A nanobody against a cyanobacterial serine/threonine kinase

A tryptophan lay on a strand of the target, its broad indole ring close to an arginine. The target was a serine/threonine kinase protein from Cyanophyceae, possibly a single domain of it, and the binder was a nanobody of 116 residues.

Target sequence: MITLSLMNPAQGTSIRDWSFTEETVIRIGRAPDNEVVLLSSVVSRHHVELRRERAHWEIFSLGANGTFIDGEQVTDQAKLMDGATIRLAASGPIIQVKIDHP

Starting nanobody: QVQLQESGGGLVQAGGSLRLSCAASGNISSIYATGWYRQAPGKEREFVAGIELGETHYADSVKGRFTISRDNAKNTVYLQMNSLKPEDTAVYYCAAFLLDAPPPYWGQGTQVTVSS

Backbone model:
Amino acid sequence: MITLSLMNPAQGTSIRDWSFTEETVIRIGRAPDNEVVLLSSVVSRHHVELRRERAHWEIFSLGANGTFIDGEQVTDQAKLMDGATIRLAASGPIIQVKIDHP
Amino acid sequence: QVQLQESGGGLVQAGGSLRLSCAASGNISSIYATGWYRQAPGKEREFVAGIELGETHYADSVKGRFTISRDNAKNTVYLQMNSLKPEDTAVYYCAAFLLDAPPPYWGQGTQVTVSS
Repeated sequence: MITLSLMNPAQGTSIRDWSFTEETVIRIGRAPDNEVVLLSSVVSRHHVELRRERAHWEIFSLGANGTFIDGEQVTDQAKLMDGATIRLAASGPIIQVKIDHP
Repeated sequence: QVQLQESGGGLVQAGGSLRLSCAASGNISSIYATGWYRQAPGKEREFVAGIELGETHYADSVKGRFTISRDNAKNTVYLQMNSLKPEDTAVYYCAAFLLDAPPPYWGQGTQVTVSS
């Protein structure tokens, strides 16, 4: 199971959580066909794709304004660790990742 | 199931105003965002305005002219459209985005026609 939490940066608390148990691809972006839709204007229509590999998750940065994990920009793809913080664009939404293994 | 009912479309002269309504019913508790989209003939459906967790968002083409708002008591989202232009002519769709259902729910659309 993977849980994505939209964070309030001023308070450090979760505003909203999405939980996925069976999905192997999770798309994040402004377009309505994403699994997680974030309407901020700095977010690309198709900004981030999370893909489950056998034992881990990968994150693919597709957005024009970039994707940042724990403050470092993803150039292409990266392994997504439990507890990672994803920021869509340098000033955009913050998503905290929780990965639970059965 | 979520049901969305749009209303408020019609024919209006350029420079005029319309207010669209999107009333939500059914299992609405998981809705985290509501948006307005529009589709002109021969064009792709495009984002107009949205409310996501209390924050409002607008396409550049409508900023300063359109205002989105929500009445929580009526479970209704409104789009106030002012200073309408012929290029605003389209079918306007309401969409509700749910935490537990990847594809959004769509209304059936309401026609807005702005004559010059």

Residues are numbered sequentially along each chain, without an antibody numbering scheme. All structures and outcomes described here were predicted by computation, and none was measured.

At the outset, the tryptophan and arginine, target W18 and R16, were covered by binder Y32 and L99, while binder L53 reached target L6, I15 and R16. In the target's loops, P32 met binder Y37, F97 and W106, and L39 met binder F47, E52 and H57. Each variant was made from the best design up to that point, called the working design.

1. The first variant combined L53F in CDR2 with L99V in CDR3. L53 had rested against target L6, I15 and R16, and L99 against target R16 and W18. The double mutant was predicted to bind more avidly than the starting nanobody, and it became the working design. F53 kept the leucine's partners and added target W18, while V99 retained both of its own. The aromatic ring may have covered the patch more fully, but this comparison could not divide the credit between the changes.

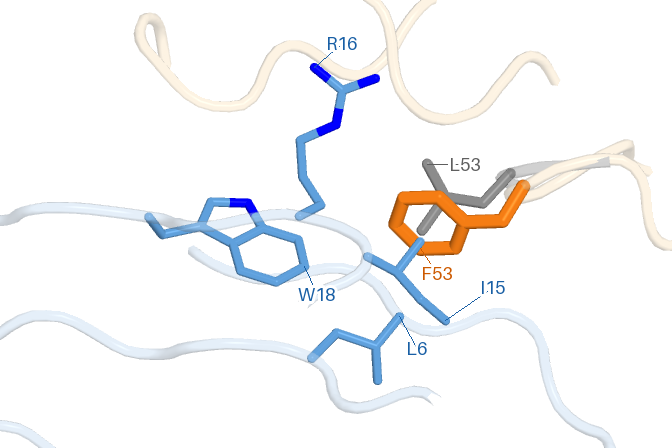
L53F beside target L6, I15, R16 and W18, with the old side chain in gray, the new one in orange and target residues in blue. Dashes in these pictures mark polar contacts in a single prediction; the text counts only contacts that most of the models share.

2. Y32M in CDR1 was paired with V99T. Both original residues lay against target R16 and W18, and Y32 also formed a hydrogen bond to the backbone of target V37. For this variant, predicted binding deteriorated sharply, and no reliable bound arrangement emerged. Methionine lacks tyrosine's ring and hydroxyl, and threonine puts a polar group where valine has a methyl, so either change could have contributed.

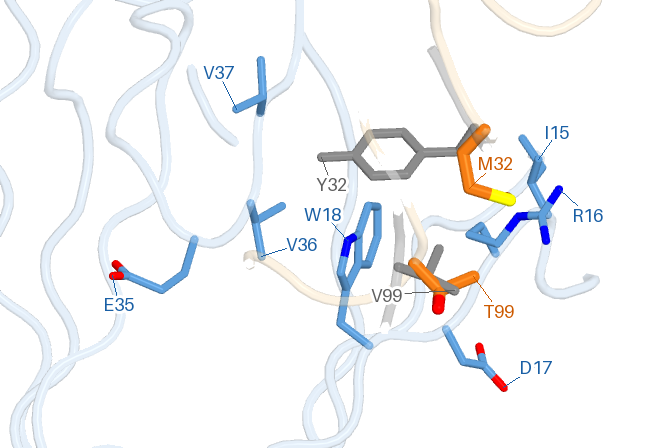
Y32M and V99T laid onto the earlier design's pose, near target R16, W18 and V37.

3. V99Y put a large aromatic side chain in place of the valine touching target R16 and W18. The expectation from the model was that it weakened binding. Y99 met the same two residues, and binder H57 even gained a hydrogen bond to the backbone of target L39. The contacts did not explain the decline, though the position may have suited a more compact residue.

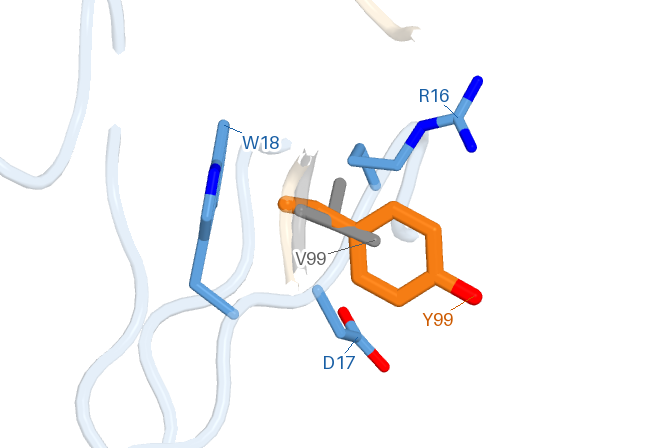
V99Y with target R16, D17 and W18.

4. F53I exchanged the ring spanning target L6, I15, R16 and W18 for a branched aliphatic group. Swapped into the working design, the change impaired modelled binding. I53 only grazed target I15 and R16, and neighbouring binder E52 lost its contact with target L38. Hydrophobic character alone was apparently insufficient without the reach of the ring.

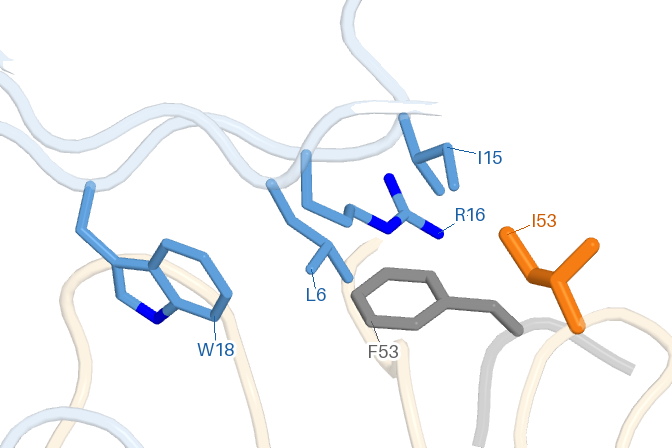
F53I with target L6, I15, R16 and W18.

5. I51Y enlarged a CDR2 residue that had only a glancing contact with target L39. With I51Y introduced, the predicted affinity rose, and the change was carried forward. Y51 remained at the margin of the interface, but binder H57 recovered the hydrogen bond to the target L39 backbone that it had made in the starting nanobody. The benefit was plausibly indirect, with tyrosine helping to position CDR2.

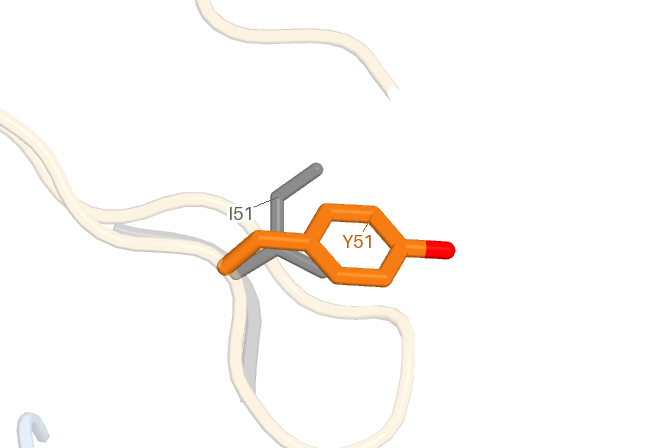
I51Y, with no target residue close enough to be drawn.

6. H57V replaced the CDR2 histidine that both leaned on target L39 and bonded to its backbone. The mutant was expected to bind far less avidly than the working design, and it could not be placed on the target with confidence. A valine side chain cannot form hydrogen bonds and is shorter than histidine's, so the change probably removed an anchor on this loop.

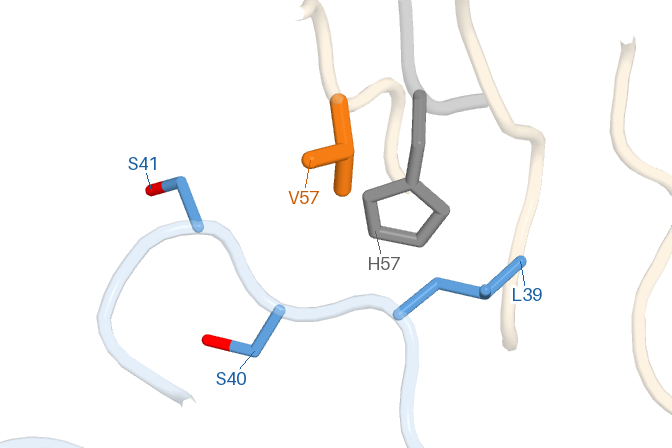
H57V with target L39, S40 and S41.

7. Y51V and F53Q were made together. Y51 had brushed target L39, whereas F53 had covered target L6, I15, R16 and W18. For this variant, computed binding deteriorated greatly. V51 still brushed L39, but Q53 held only I15, and binder E52 no longer packed against target L38 or L39. A polar amide was probably a poor match for the largely nonpolar patch, although its effect could not be separated from the loss of Y51.

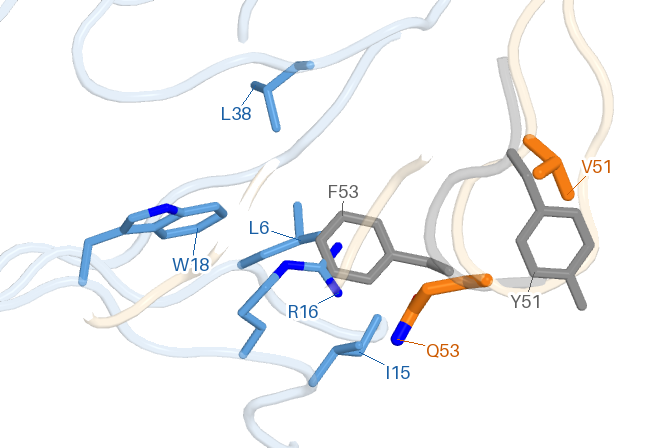
F53Q and Y51V with target L6, I15, R16, W18 and L38.

8. Y51N placed a small polar residue where tyrosine had skirted target L39. The prediction was that this weakened binding. N51 made the same marginal contact, so the interface itself offered no explanation. The result was consistent with a bulky ring at this position supporting the binder's own loop.

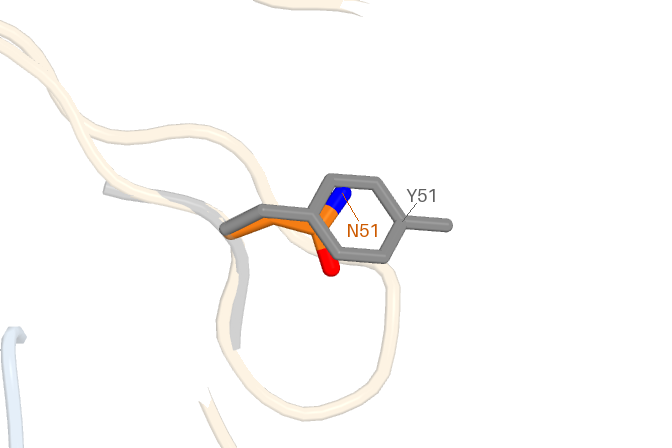
Y51N, with no target residue near enough to appear.

9. F97L altered the CDR3 phenylalanine that lay across target P32 and V37. Placed in the working design, the change severely impaired predicted binding and left no dependable model of the complex. Aromatic faces stack well on proline rings, and the smaller, nonplanar leucine may have been unable to bridge the two target residues.

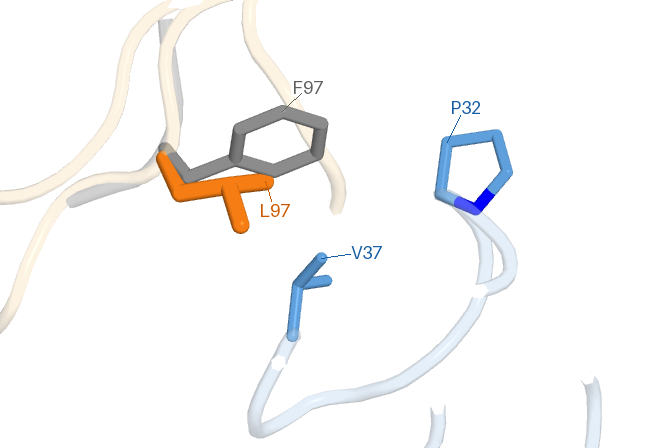
F97L laid onto the earlier design's pose, beside target P32 and V37.

10. F53V shortened the side chain that contacted target L6, I15, R16 and W18. With valine introduced, the modelled affinity fell. V53 retained only I15, and binder H57 lost its hydrogen bond to the target L39 backbone. As with isoleucine, a smaller residue appeared both to uncover the patch and to disturb contacts elsewhere in CDR2.

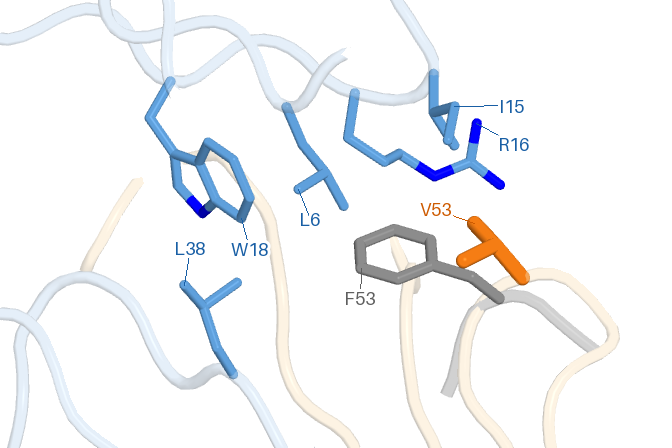
F53V with target L6, I15, R16, W18 and L38.

11. S30R changed a CDR1 serine that had a backbone hydrogen bond with target R16. The mutant was predicted to bind about as well as the working design, which kept its serine. R30 lost the bond and made only light contact with R16. That bond was perhaps of little value, and the flexible arginine may have kept its charge away from the target's.

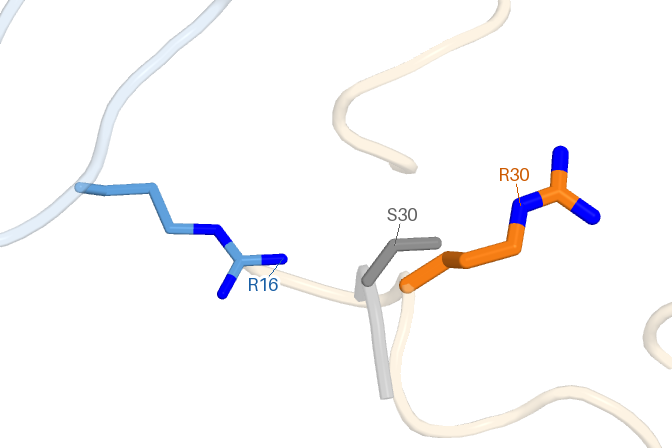
S30R with target R16.

12. G50Y added a phenolic side chain at a CDR2 glycine that had scarcely reached target L39. For this variant, binding was computed to deteriorate steeply, and its position on the target became uncertain. There may have been no room for a ring so near L39, or the binder may have needed glycine's backbone freedom.

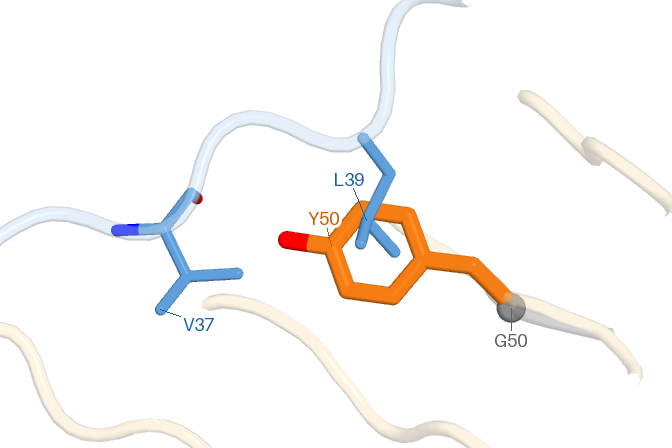
G50Y laid onto the earlier design's pose, near target V37 and L39.

13. Y32D was combined with V99L. Y32 had contacted target R16, W18 and V37 and bonded to the V37 backbone, while V99 had touched R16 and W18. The model suggested that the pair greatly weakened binding, and it gave no trustworthy complex. Aspartate might seem a natural partner for arginine, but it probably could not replace tyrosine's flat surface or reach. The leucine's share of the loss was not resolved by this variant.

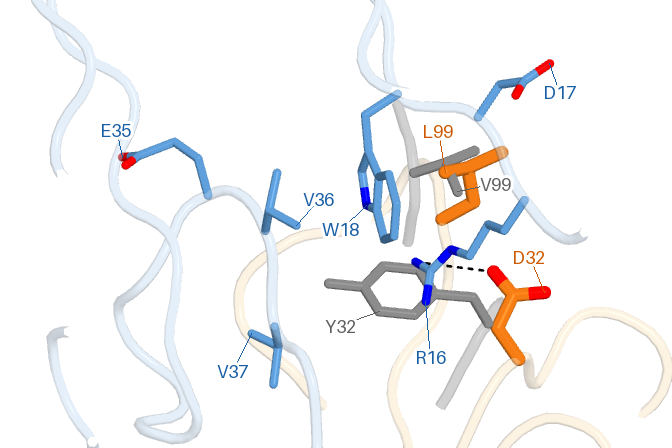
Y32D and V99L with target R16, W18, V37 and their neighbours.

14. P104K replaced a CDR3 proline that had only just touched target P32. Swapped into the working design, the change boosted predicted binding and was retained. K104 packed against P32, although binder Y32 gave up its packing on target V37 while keeping the hydrogen bond. Lysine's long methylene chain probably supplied the extra reach. Target D33 lay nearby and offered an opposite charge, but no salt bridge was seen.

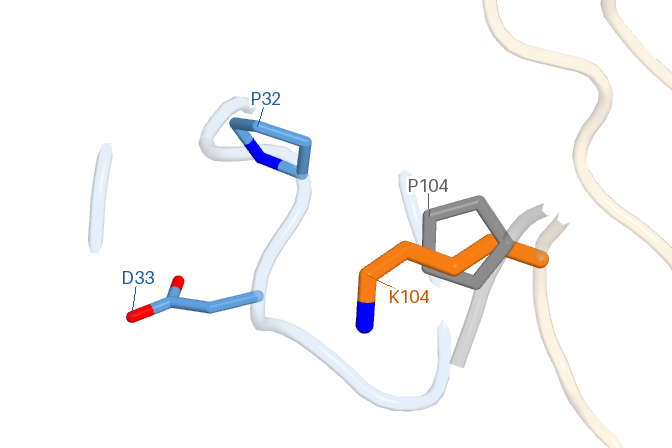
P104K with target P32 and D33.

15. Y32D and V99L were made again, now alongside K104. Both original residues still rested on target R16 and W18, with Y32 bonded to the target V37 backbone. With the pair introduced, the expected affinity fell a long way, and again no convincing placement was found. The added contact at target P32 seemingly could not make up for disruption around W18.

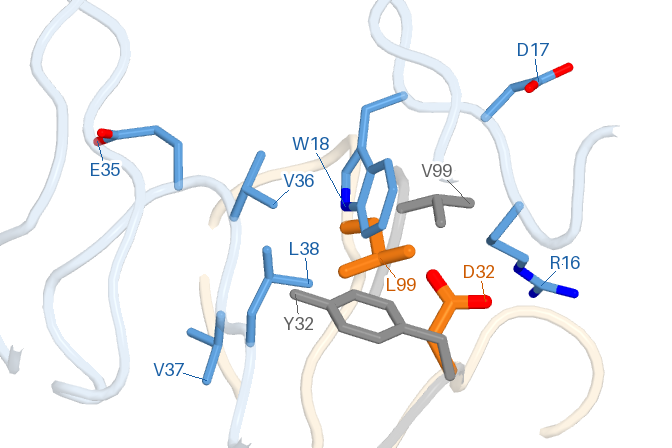
Y32D and V99L laid onto the earlier design's pose, near target R16, W18, V37 and L38.

16. V99L alone restored the starting leucine in place of the valine against target R16 and W18. The mutant was predicted to bind less avidly than the working design. L99 kept both partners, but binder S29 lost a backbone hydrogen bond with R16. Together with V99Y, this suggested that larger residues fitted less well here, perhaps by crowding the arginine. It also showed that valine was favored in its own right, at least in this background.

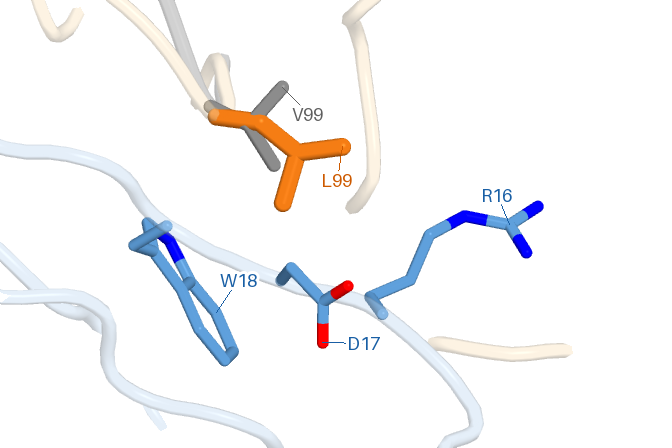
V99L with target R16, D17 and W18.

17. I31Q put a polar side chain at a CDR1 isoleucine that had minimal contact with target R16. For this variant, modelled binding deteriorated drastically, and no bound geometry could be assigned with confidence. So slight a contact did not account for the loss. I31 may have supported the loop that presented binder Y32.

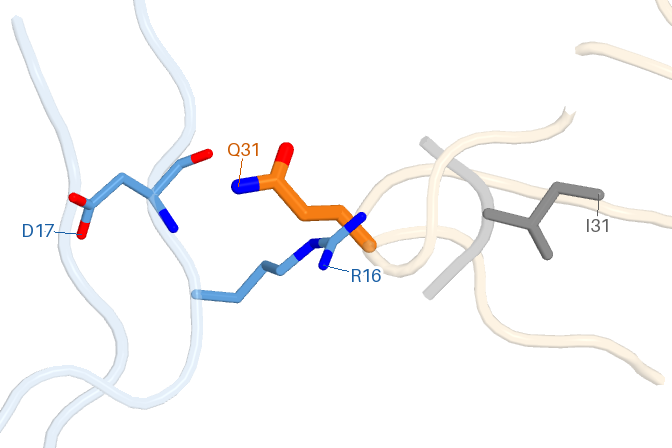
I31Q laid onto the earlier design's pose, beside target R16 and D17.

The best design overall was variant 14, which carried I51Y, L53F, L99V and P104K. Its interface was modelled with confidence, and it was predicted to bind far better than the starting nanobody.

Final nanobody: QVQLQESGGGLVQAGGSLRLSCAASGNISSIYATGWYRQAPGKEREFVAGYEFGETHYADSVKGRFTISRDNAKNTVYLQMNSLKPEDTAVYYCAAFLVDAPPKYWGQGTQVTVSS

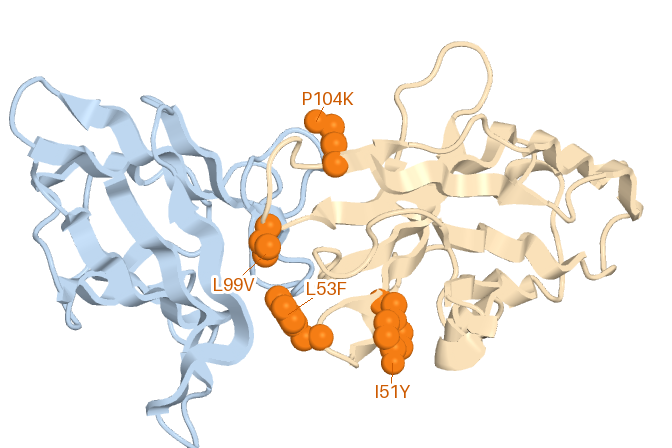
The whole final complex, with the target in pale blue, the binder in pale orange and the side chains that differ from the start as orange spheres.

The predictions favored a binder that covered three neighbouring parts of the target. On the strand surface formed by target L6, I15, R16 and W18, they preferred a broad aromatic residue at binder position 53, where phenylalanine surpassed isoleucine and valine, and a compact one at 99, where valine surpassed leucine and tyrosine. Binder Y32 combined packing on this surface with a hydrogen bond to the target V37 backbone. Every variant lacking it fared much worse, although each also changed position 99.

Around target P32, the favored arrangement was the aromatic F97, accompanied by the untested framework residues Y37 and W106, with a long lysine at 104. At target L39, it was packing combined with hydrogen bonds to the target backbone, supplied by binder H57 and the untested E52.

Behind these contacts, the predictions favored glycine at binder position 50, tyrosine at 51 and isoleucine at 31, while position 30 tolerated arginine. They argued against giving up the rings at 53, 57 and 97, adding bulk at 50 or 99, and placing polar amides at 31 or 51, even though those last two positions hardly met the target.